# Mutating a nanobody against an EF-hand domain-containing protein

The target was an EF-hand domain-containing protein from Gammaproteobacteria, or possibly one domain of it.

Target sequence: MYRVTLVCKGLNHSVGSKVSNYILEEFKEHRNWHINPQCKWLNNILKFTSETDFDDDGQATLDEFGDCLVACVEDYCDSKITIESVEKVGRGI

Starting nanobody: EVQLVESGGGVVQPGGSLRLSCVASRILSSSSMMAWYRQTPGNQRDWLATIGRNDRLYYADSVKGRFTVSRDNAKNTVYLQMNSLRPEDTALYYCRDMNYDYWGQGTLVTVSS

Modelled complex:
């Protein structure tokens, strides 16, 4: 199992908390191949983590996060999303 | 709602090959994410292979080099080509639409002499 951590910069501070909540709920309800999704807005940075069976380069997670972000932010198609880390983790109990 | 119909399962000898198909009721595109899983009685569904955005491919170590996932978006179909089959590959094989989180009903593969 792989834990992917994404960092998104360049969001307007006025929408960050709303965007964080939207993305978290979207992953919980409609992207449940992602385990333990977390999304936090702090210091003008949006930080997202999730775990999957297969995403060992973080690219599939980045793509899914990007789709969610574009769906909820009108002027943010070219935001700076980076893969902060990909960690191999044990399957939780 | 998305419906997925797997087919192509059957009985095959060890070392043989089988091609599974999964027909989706929605239009598939280069942004679609589709996967194959399998399950034996009393066990969890095991992830096998994923075909993601722009045909990016992922395989579990247990099938890497033996199984190939592909798709034909014009036919709304995802394939799993299984080569060098072993008795431990005997399972119920599921297609999963990972964008909308739907599963097929599965197709049975039996590998025995």

The site on the target comprised helical residues E29, H30, Q59, A60, D63, E64 and D67, and loop residues R31, N32, W33, D53 and F54. Numbering runs sequentially along each chain, not by an antibody scheme, and mutations always refer to the binder. Every structure and every verdict on binding here came from computation, not experiment.

## T50V, R96K and D101S

In the starting binder, T50 in CDR2 lay against target F54. In CDR3, R96 grazed target N32 and W33, and D101 hydrogen-bonded to that same N32. The triple mutant scored level with the start and was not kept. V50 still met target F54, K96 and S101 both bonded to target N32, and S101 also reached the target backbone at H30 and N32. These additional hydrogen bonds brought no net gain.

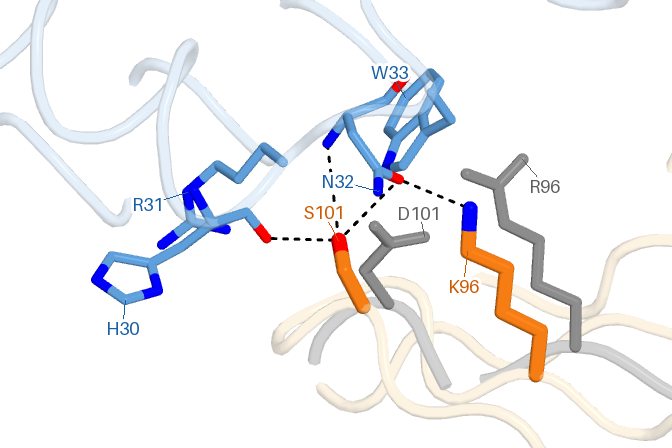
D101S and R96K beside target H30, R31, N32 and W33, with old side chains gray, new ones orange and target residues blue. These views use one predicted model apiece and draw its polar contacts as dashes; the description keeps to bonds found in a majority of the models.

## R53D

Binder R53, in CDR2, rested on target D63 and formed a salt bridge with target D67. With aspartate there, the design scored far below the start and yielded no reliable pose. A negative charge facing these carboxylates probably turned attraction into repulsion.

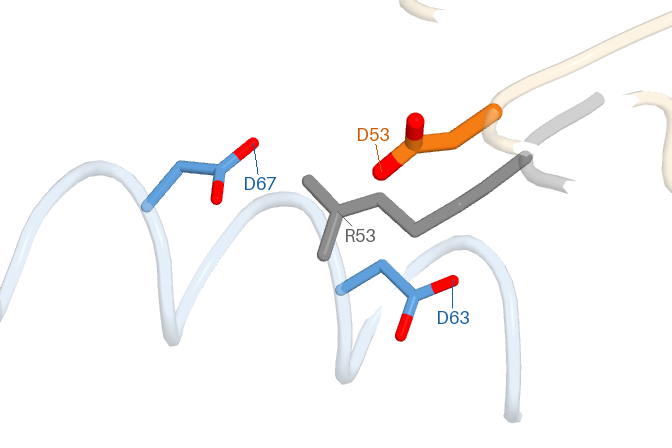
R53D with target D63 and D67.

## T50F

Phenylalanine replaced the small binder threonine beside target F54. This design scored below the start. F50 touched target F54 and A60, but binder M33 and M98 lost contacts with target W33, and M98 also left target F54. The rigid ring seems to have displaced its neighbours.

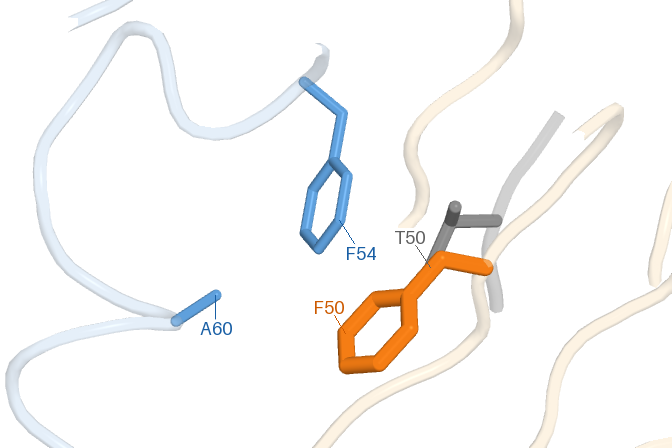
T50F with target F54 and A60.

## M33P

Binder M33, in CDR1, contacted target W33 and A60. The proline variant scored above the start and became the best design so far. P33 met target W33 and E64. Binder R53 gained a salt bridge to target E64, and binder N99 bonded to target W33 and E64, although binder M98 lost its backbone hydrogen bond to the tryptophan. Compact and conformationally restricted, proline may have helped the surrounding loops settle against the target.

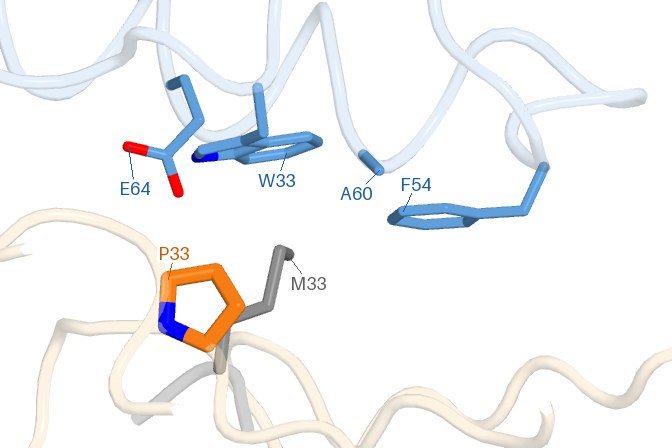
M33P with target W33, F54, A60 and E64.

## Y58S

In the P33 design, binder Y58 in CDR2 lay against target F54 and A60, with hydrogen bonds to target D57 and the A60 backbone. Serine scored far below it. S58 only brushed target F54, and binder R96 and D101 lost their bonds to target N32. Removing the ring probably took away support for the wider interface.

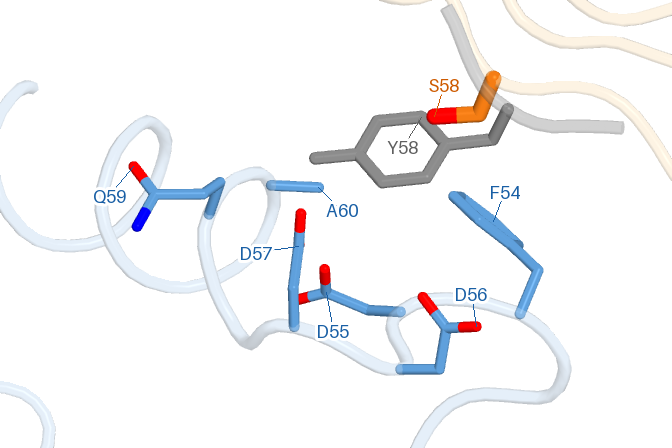
Y58S with target F54, D55, D56, D57, Q59 and A60.

## R53N, M98Y and N99T

Binder R53 now touched target D63 and paired with E64 and D67, while lying near the like charge of target R31. In CDR3, M98 contacted target W33 and F54, and N99 bonded to target W33 and E64. Together the mutations scored far below the best design so far. N53 hydrogen-bonded to target E64 and Y98 kept the aromatic contacts, but T99 scarcely reached target W33. The salt bridges from position 53 and the bonds from binder R96 and D101 to target N32 were gone. No single mutation could be blamed.

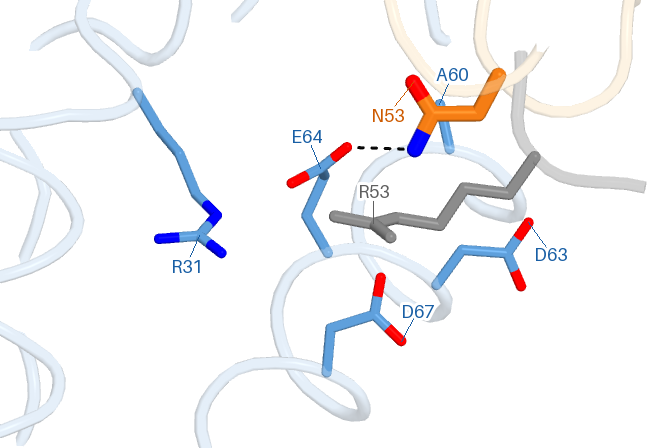
R53N with target R31, A60, D63, E64 and D67.

## S32D, T50M and R53V

Binder S32, in CDR1, had no steady contact, T50 touched target F54, and R53 sat between the target's acidic helix and R31. This combination scored above the P33 design, and all three mutations were carried forward. D32 made no steady contact either, M50 reached both target W33 and F54, and V53 lightly touched target R31, E64 and D67. Binder framework residue Y37 gained a hydrogen bond to target D53.

The arginine's salt bridges were evidently dispensable in this combination. Better nonpolar packing and relief of repulsion from target R31 were both plausible contributors, but this design could not separate them.

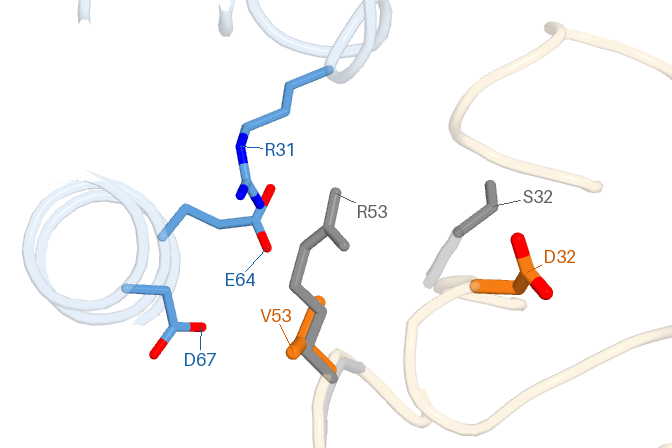
R53V and S32D with target R31, E64 and D67, the old binder laid onto the new pose.

## Y58H

In the updated design, binder Y58 contacted target A60 and hydrogen-bonded to target D63. Histidine scored below tyrosine. H58 preserved both interactions and added target Q59, while binder R56 moved its salt bridge from target D67 to D63. The smaller, more polar ring may have covered this surface less well.

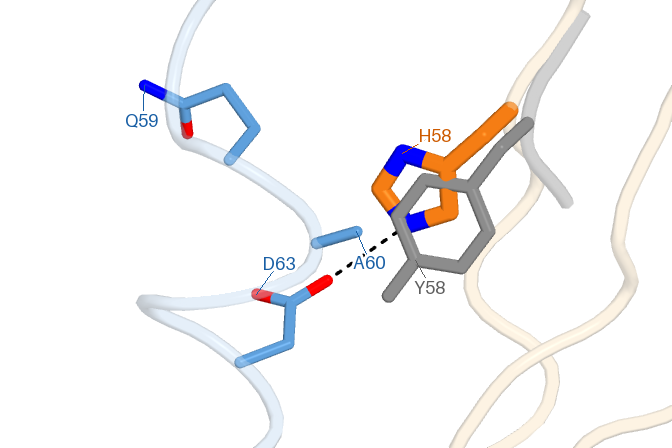
Y58H with target Q59, A60 and D63.

## N54Q

Binder N54, in CDR2, had no steady partner on the target. Lengthening it to glutamine left the score essentially unchanged, and asparagine stayed. Q54 found no partner either, consistent with a position contributing little in this pose.

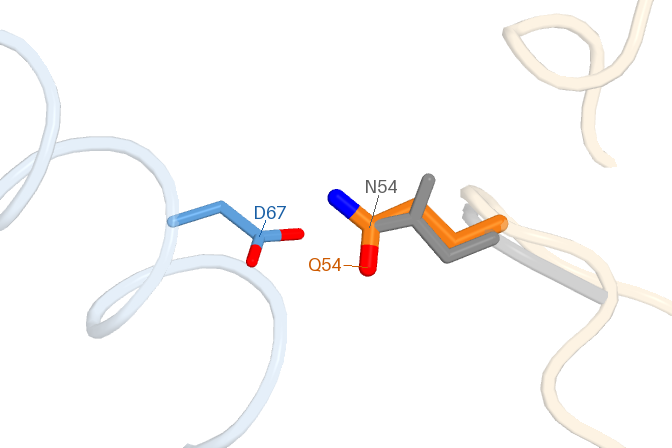
N54Q with target D67.

## Y58L

Leucine replaced the binder tyrosine that met target A60 and D63. The result scored far below the best design so far. L58 touched target F54 and A60 but could not hydrogen-bond to D63. Binder Y37 also lost target D53, and binder R56 its bridge to target D67. Hydrophobicity alone appeared insufficient, with a branched side chain substituting poorly for a flat ring.

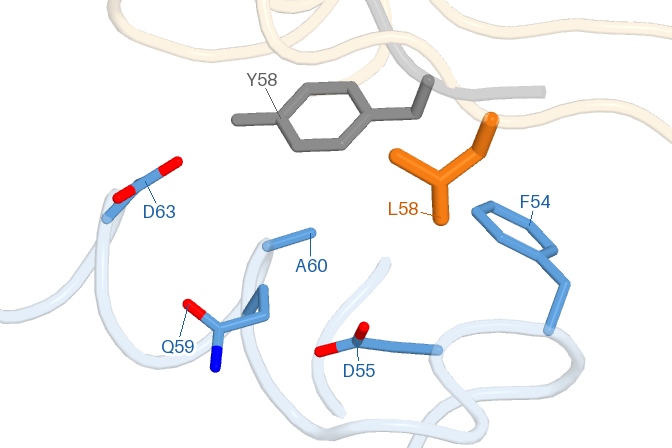
Y58L with target F54, D55, Q59, A60 and D63.

## Y58F

This mutation removed only the hydroxyl through which binder Y58 bonded to target D63. It scored about the same as the best design so far, which kept its tyrosine. F58 lay against target Q59, A60 and D63, suggesting that the ring mattered more than the hydrogen bond.

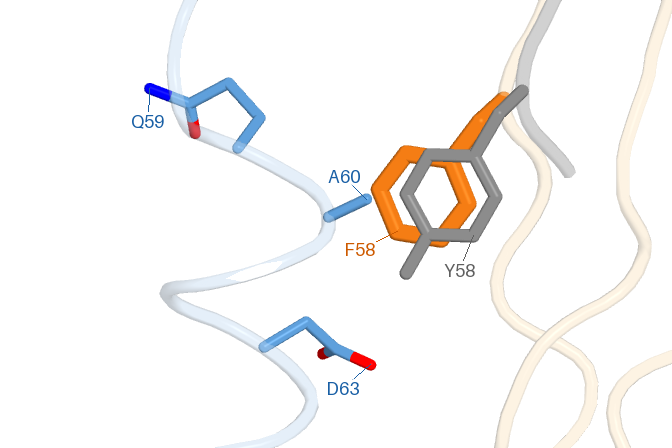
Y58F with target Q59, A60 and D63.

## N99Y

Binder N99 hydrogen-bonded to the backbone of target H30 and, through its own backbone, to target N32. Tyrosine scored above asparagine, giving a new best design so far. Y99 retained the backbone bond and spread across target H30, N32 and W33. Binder P33 and V53 also came into contact with target W33, while M50 lost it. The broad ring probably buried more of this target loop than a small amide could.

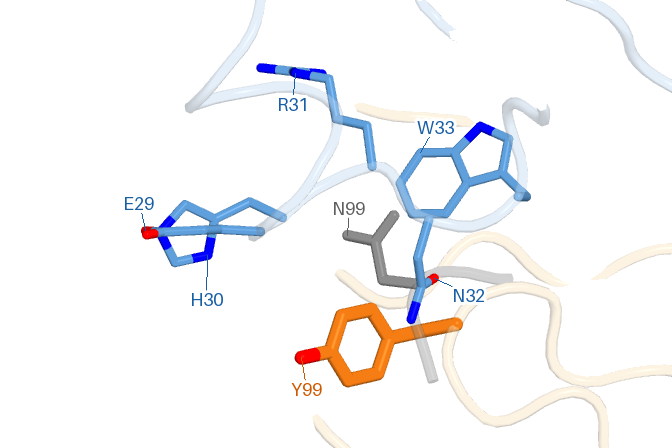
N99Y with target E29, H30, R31, N32 and W33.

## Y58R

With Y99 in place, binder Y58 touched target Q59 and A60 and bonded to D63. The arginine variant scored below that design. R58 kept only target A60, and the new salt bridge to target D63 came from binder R56 instead. A flexible cation apparently could not replace the ring, even beside an acidic residue.

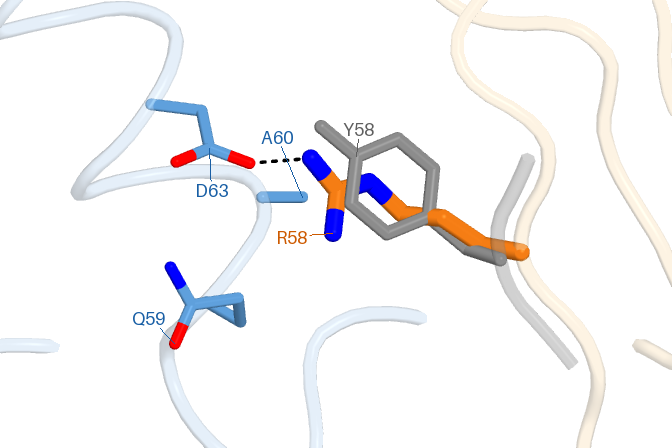
Y58R with target Q59, A60 and D63.

## V53Q, R56K and R96N

Binder V53 contacted target W33 and E64, R56 in CDR2 touched target D63 and paired with D67, and R96 now formed a salt bridge with target D53. Mutating all three scored far below the best design so far. K56 preserved the arginine's contacts, Q53 traded packing for a hydrogen bond to target R31, and N96 had no steady partner. The lost packing and lost salt bridge were likely causes, though neither was tested alone.

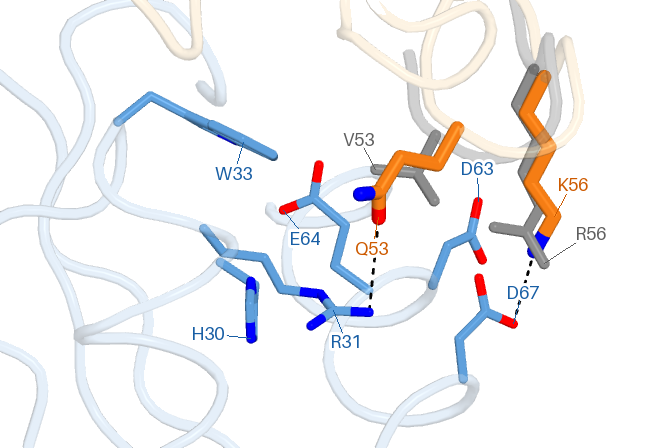
V53Q and R56K with target H30, R31, W33, D63, E64 and D67.

## Y58W

Tryptophan placed a larger ring where binder Y58 met target Q59, A60 and D63. It scored below tyrosine. W58 kept those partners, including the hydrogen bond, and added target E64. However, binder V53 lost that glutamate, N54 lost a bond it had acquired to target D67, and Y37 no longer rested against target D53. The extra bulk may have shifted neighbouring residues.

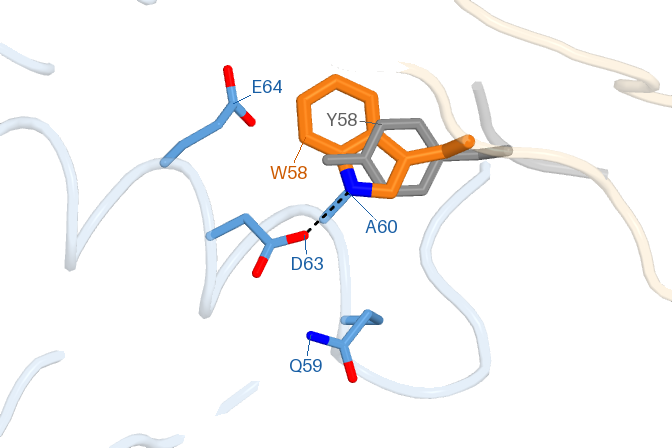
Y58W with target Q59, A60, D63 and E64.

## M50T

Binder M50, which lay against target F54, was returned to threonine. The reversion scored far below the best design so far. T50 still touched the phenylalanine, but binder V53 lost target E64 and binder N54 lost target D67. This isolated the value of methionine in this background: its long, flexible side chain probably filled space that threonine left open and a rigid ring suited poorly.

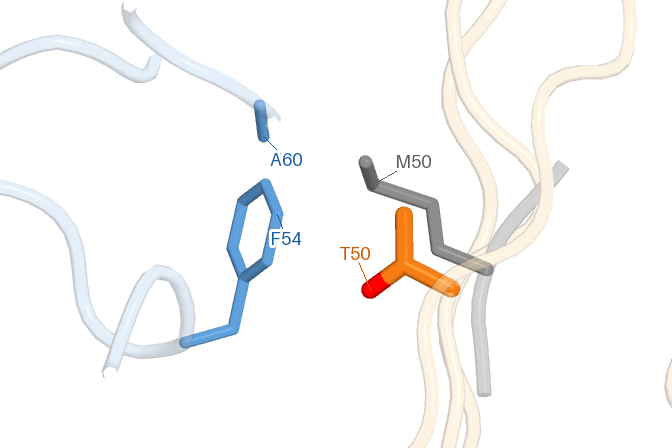
M50T with target F54 and A60.

## P33M

Binder P33, in contact with target W33, was returned to methionine. This design also scored far below the best design so far, and no trustworthy pose emerged to explain why. Because methionine had allowed a pose in the starting binder, the later mutations may have come to depend on proline's shape.

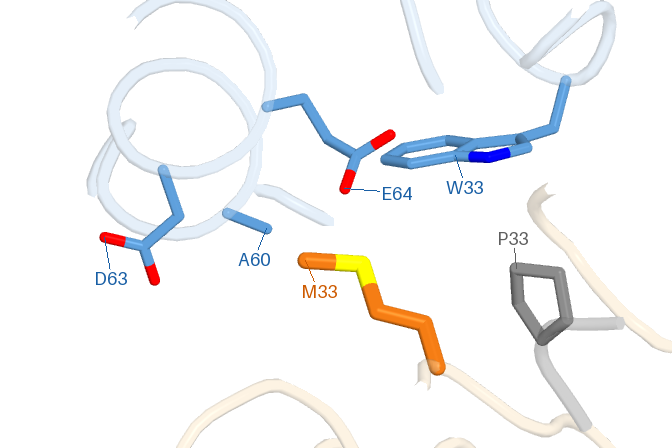
P33M with target W33, A60, D63 and E64.

## The final design and what the target favors

The best design overall carried S32D, M33P, T50M, R53V and N99Y. It scored far above the start, with a confidently predicted interface.

Final sequence: EVQLVESGGGVVQPGGSLRLSCVASRILSSSDPMAWYRQTPGNQRDWLAMIGVNDRLYYADSVKGRFTVSRDNAKNTVYLQMNSLRPEDTALYYCRDMYYDYWGQGTLVTVSS

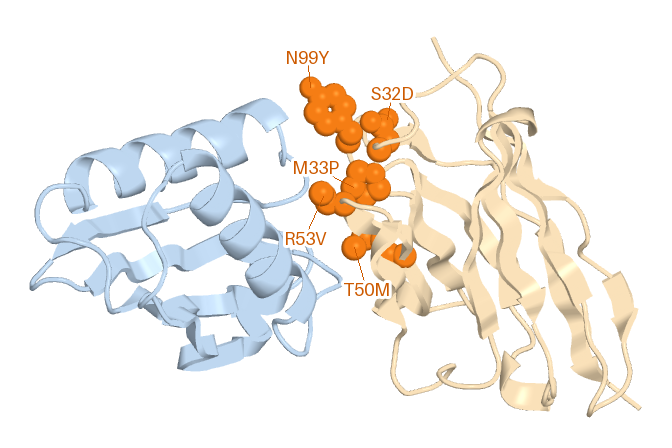
The final complex, with the target pale blue, the binder pale orange and side chains that differ from the start shown as orange spheres.

The predictions favor close, largely nonpolar packing around target W33 and F54. Binder P33, V53, M98 and Y99 surrounded the tryptophan, while binder W47, M50 and M98 met the phenylalanine. Single mutations gave the clearest support to compact proline at binder position 33, flexible methionine at 50 and a broad tyrosine ring at 99. At binder position 58, they favor a six-membered aromatic ring, tyrosine or phenylalanine, against target Q59, A60 and D63.

Polar contacts completed the modelled interface: binder R56 and N54 met target D67, and binder R96 and Y37 met target D53. Their individual contributions were not established, nor were those of binder D32 and V53.

The predictions disfavor aspartate at binder position 53, threonine or phenylalanine at 50, methionine at 33, and small, aliphatic, charged or differently sized aromatic side chains at 58. Although the site is rich in acidic residues, the computed gains appeared to follow fit more closely than added charge or hydrogen bonds.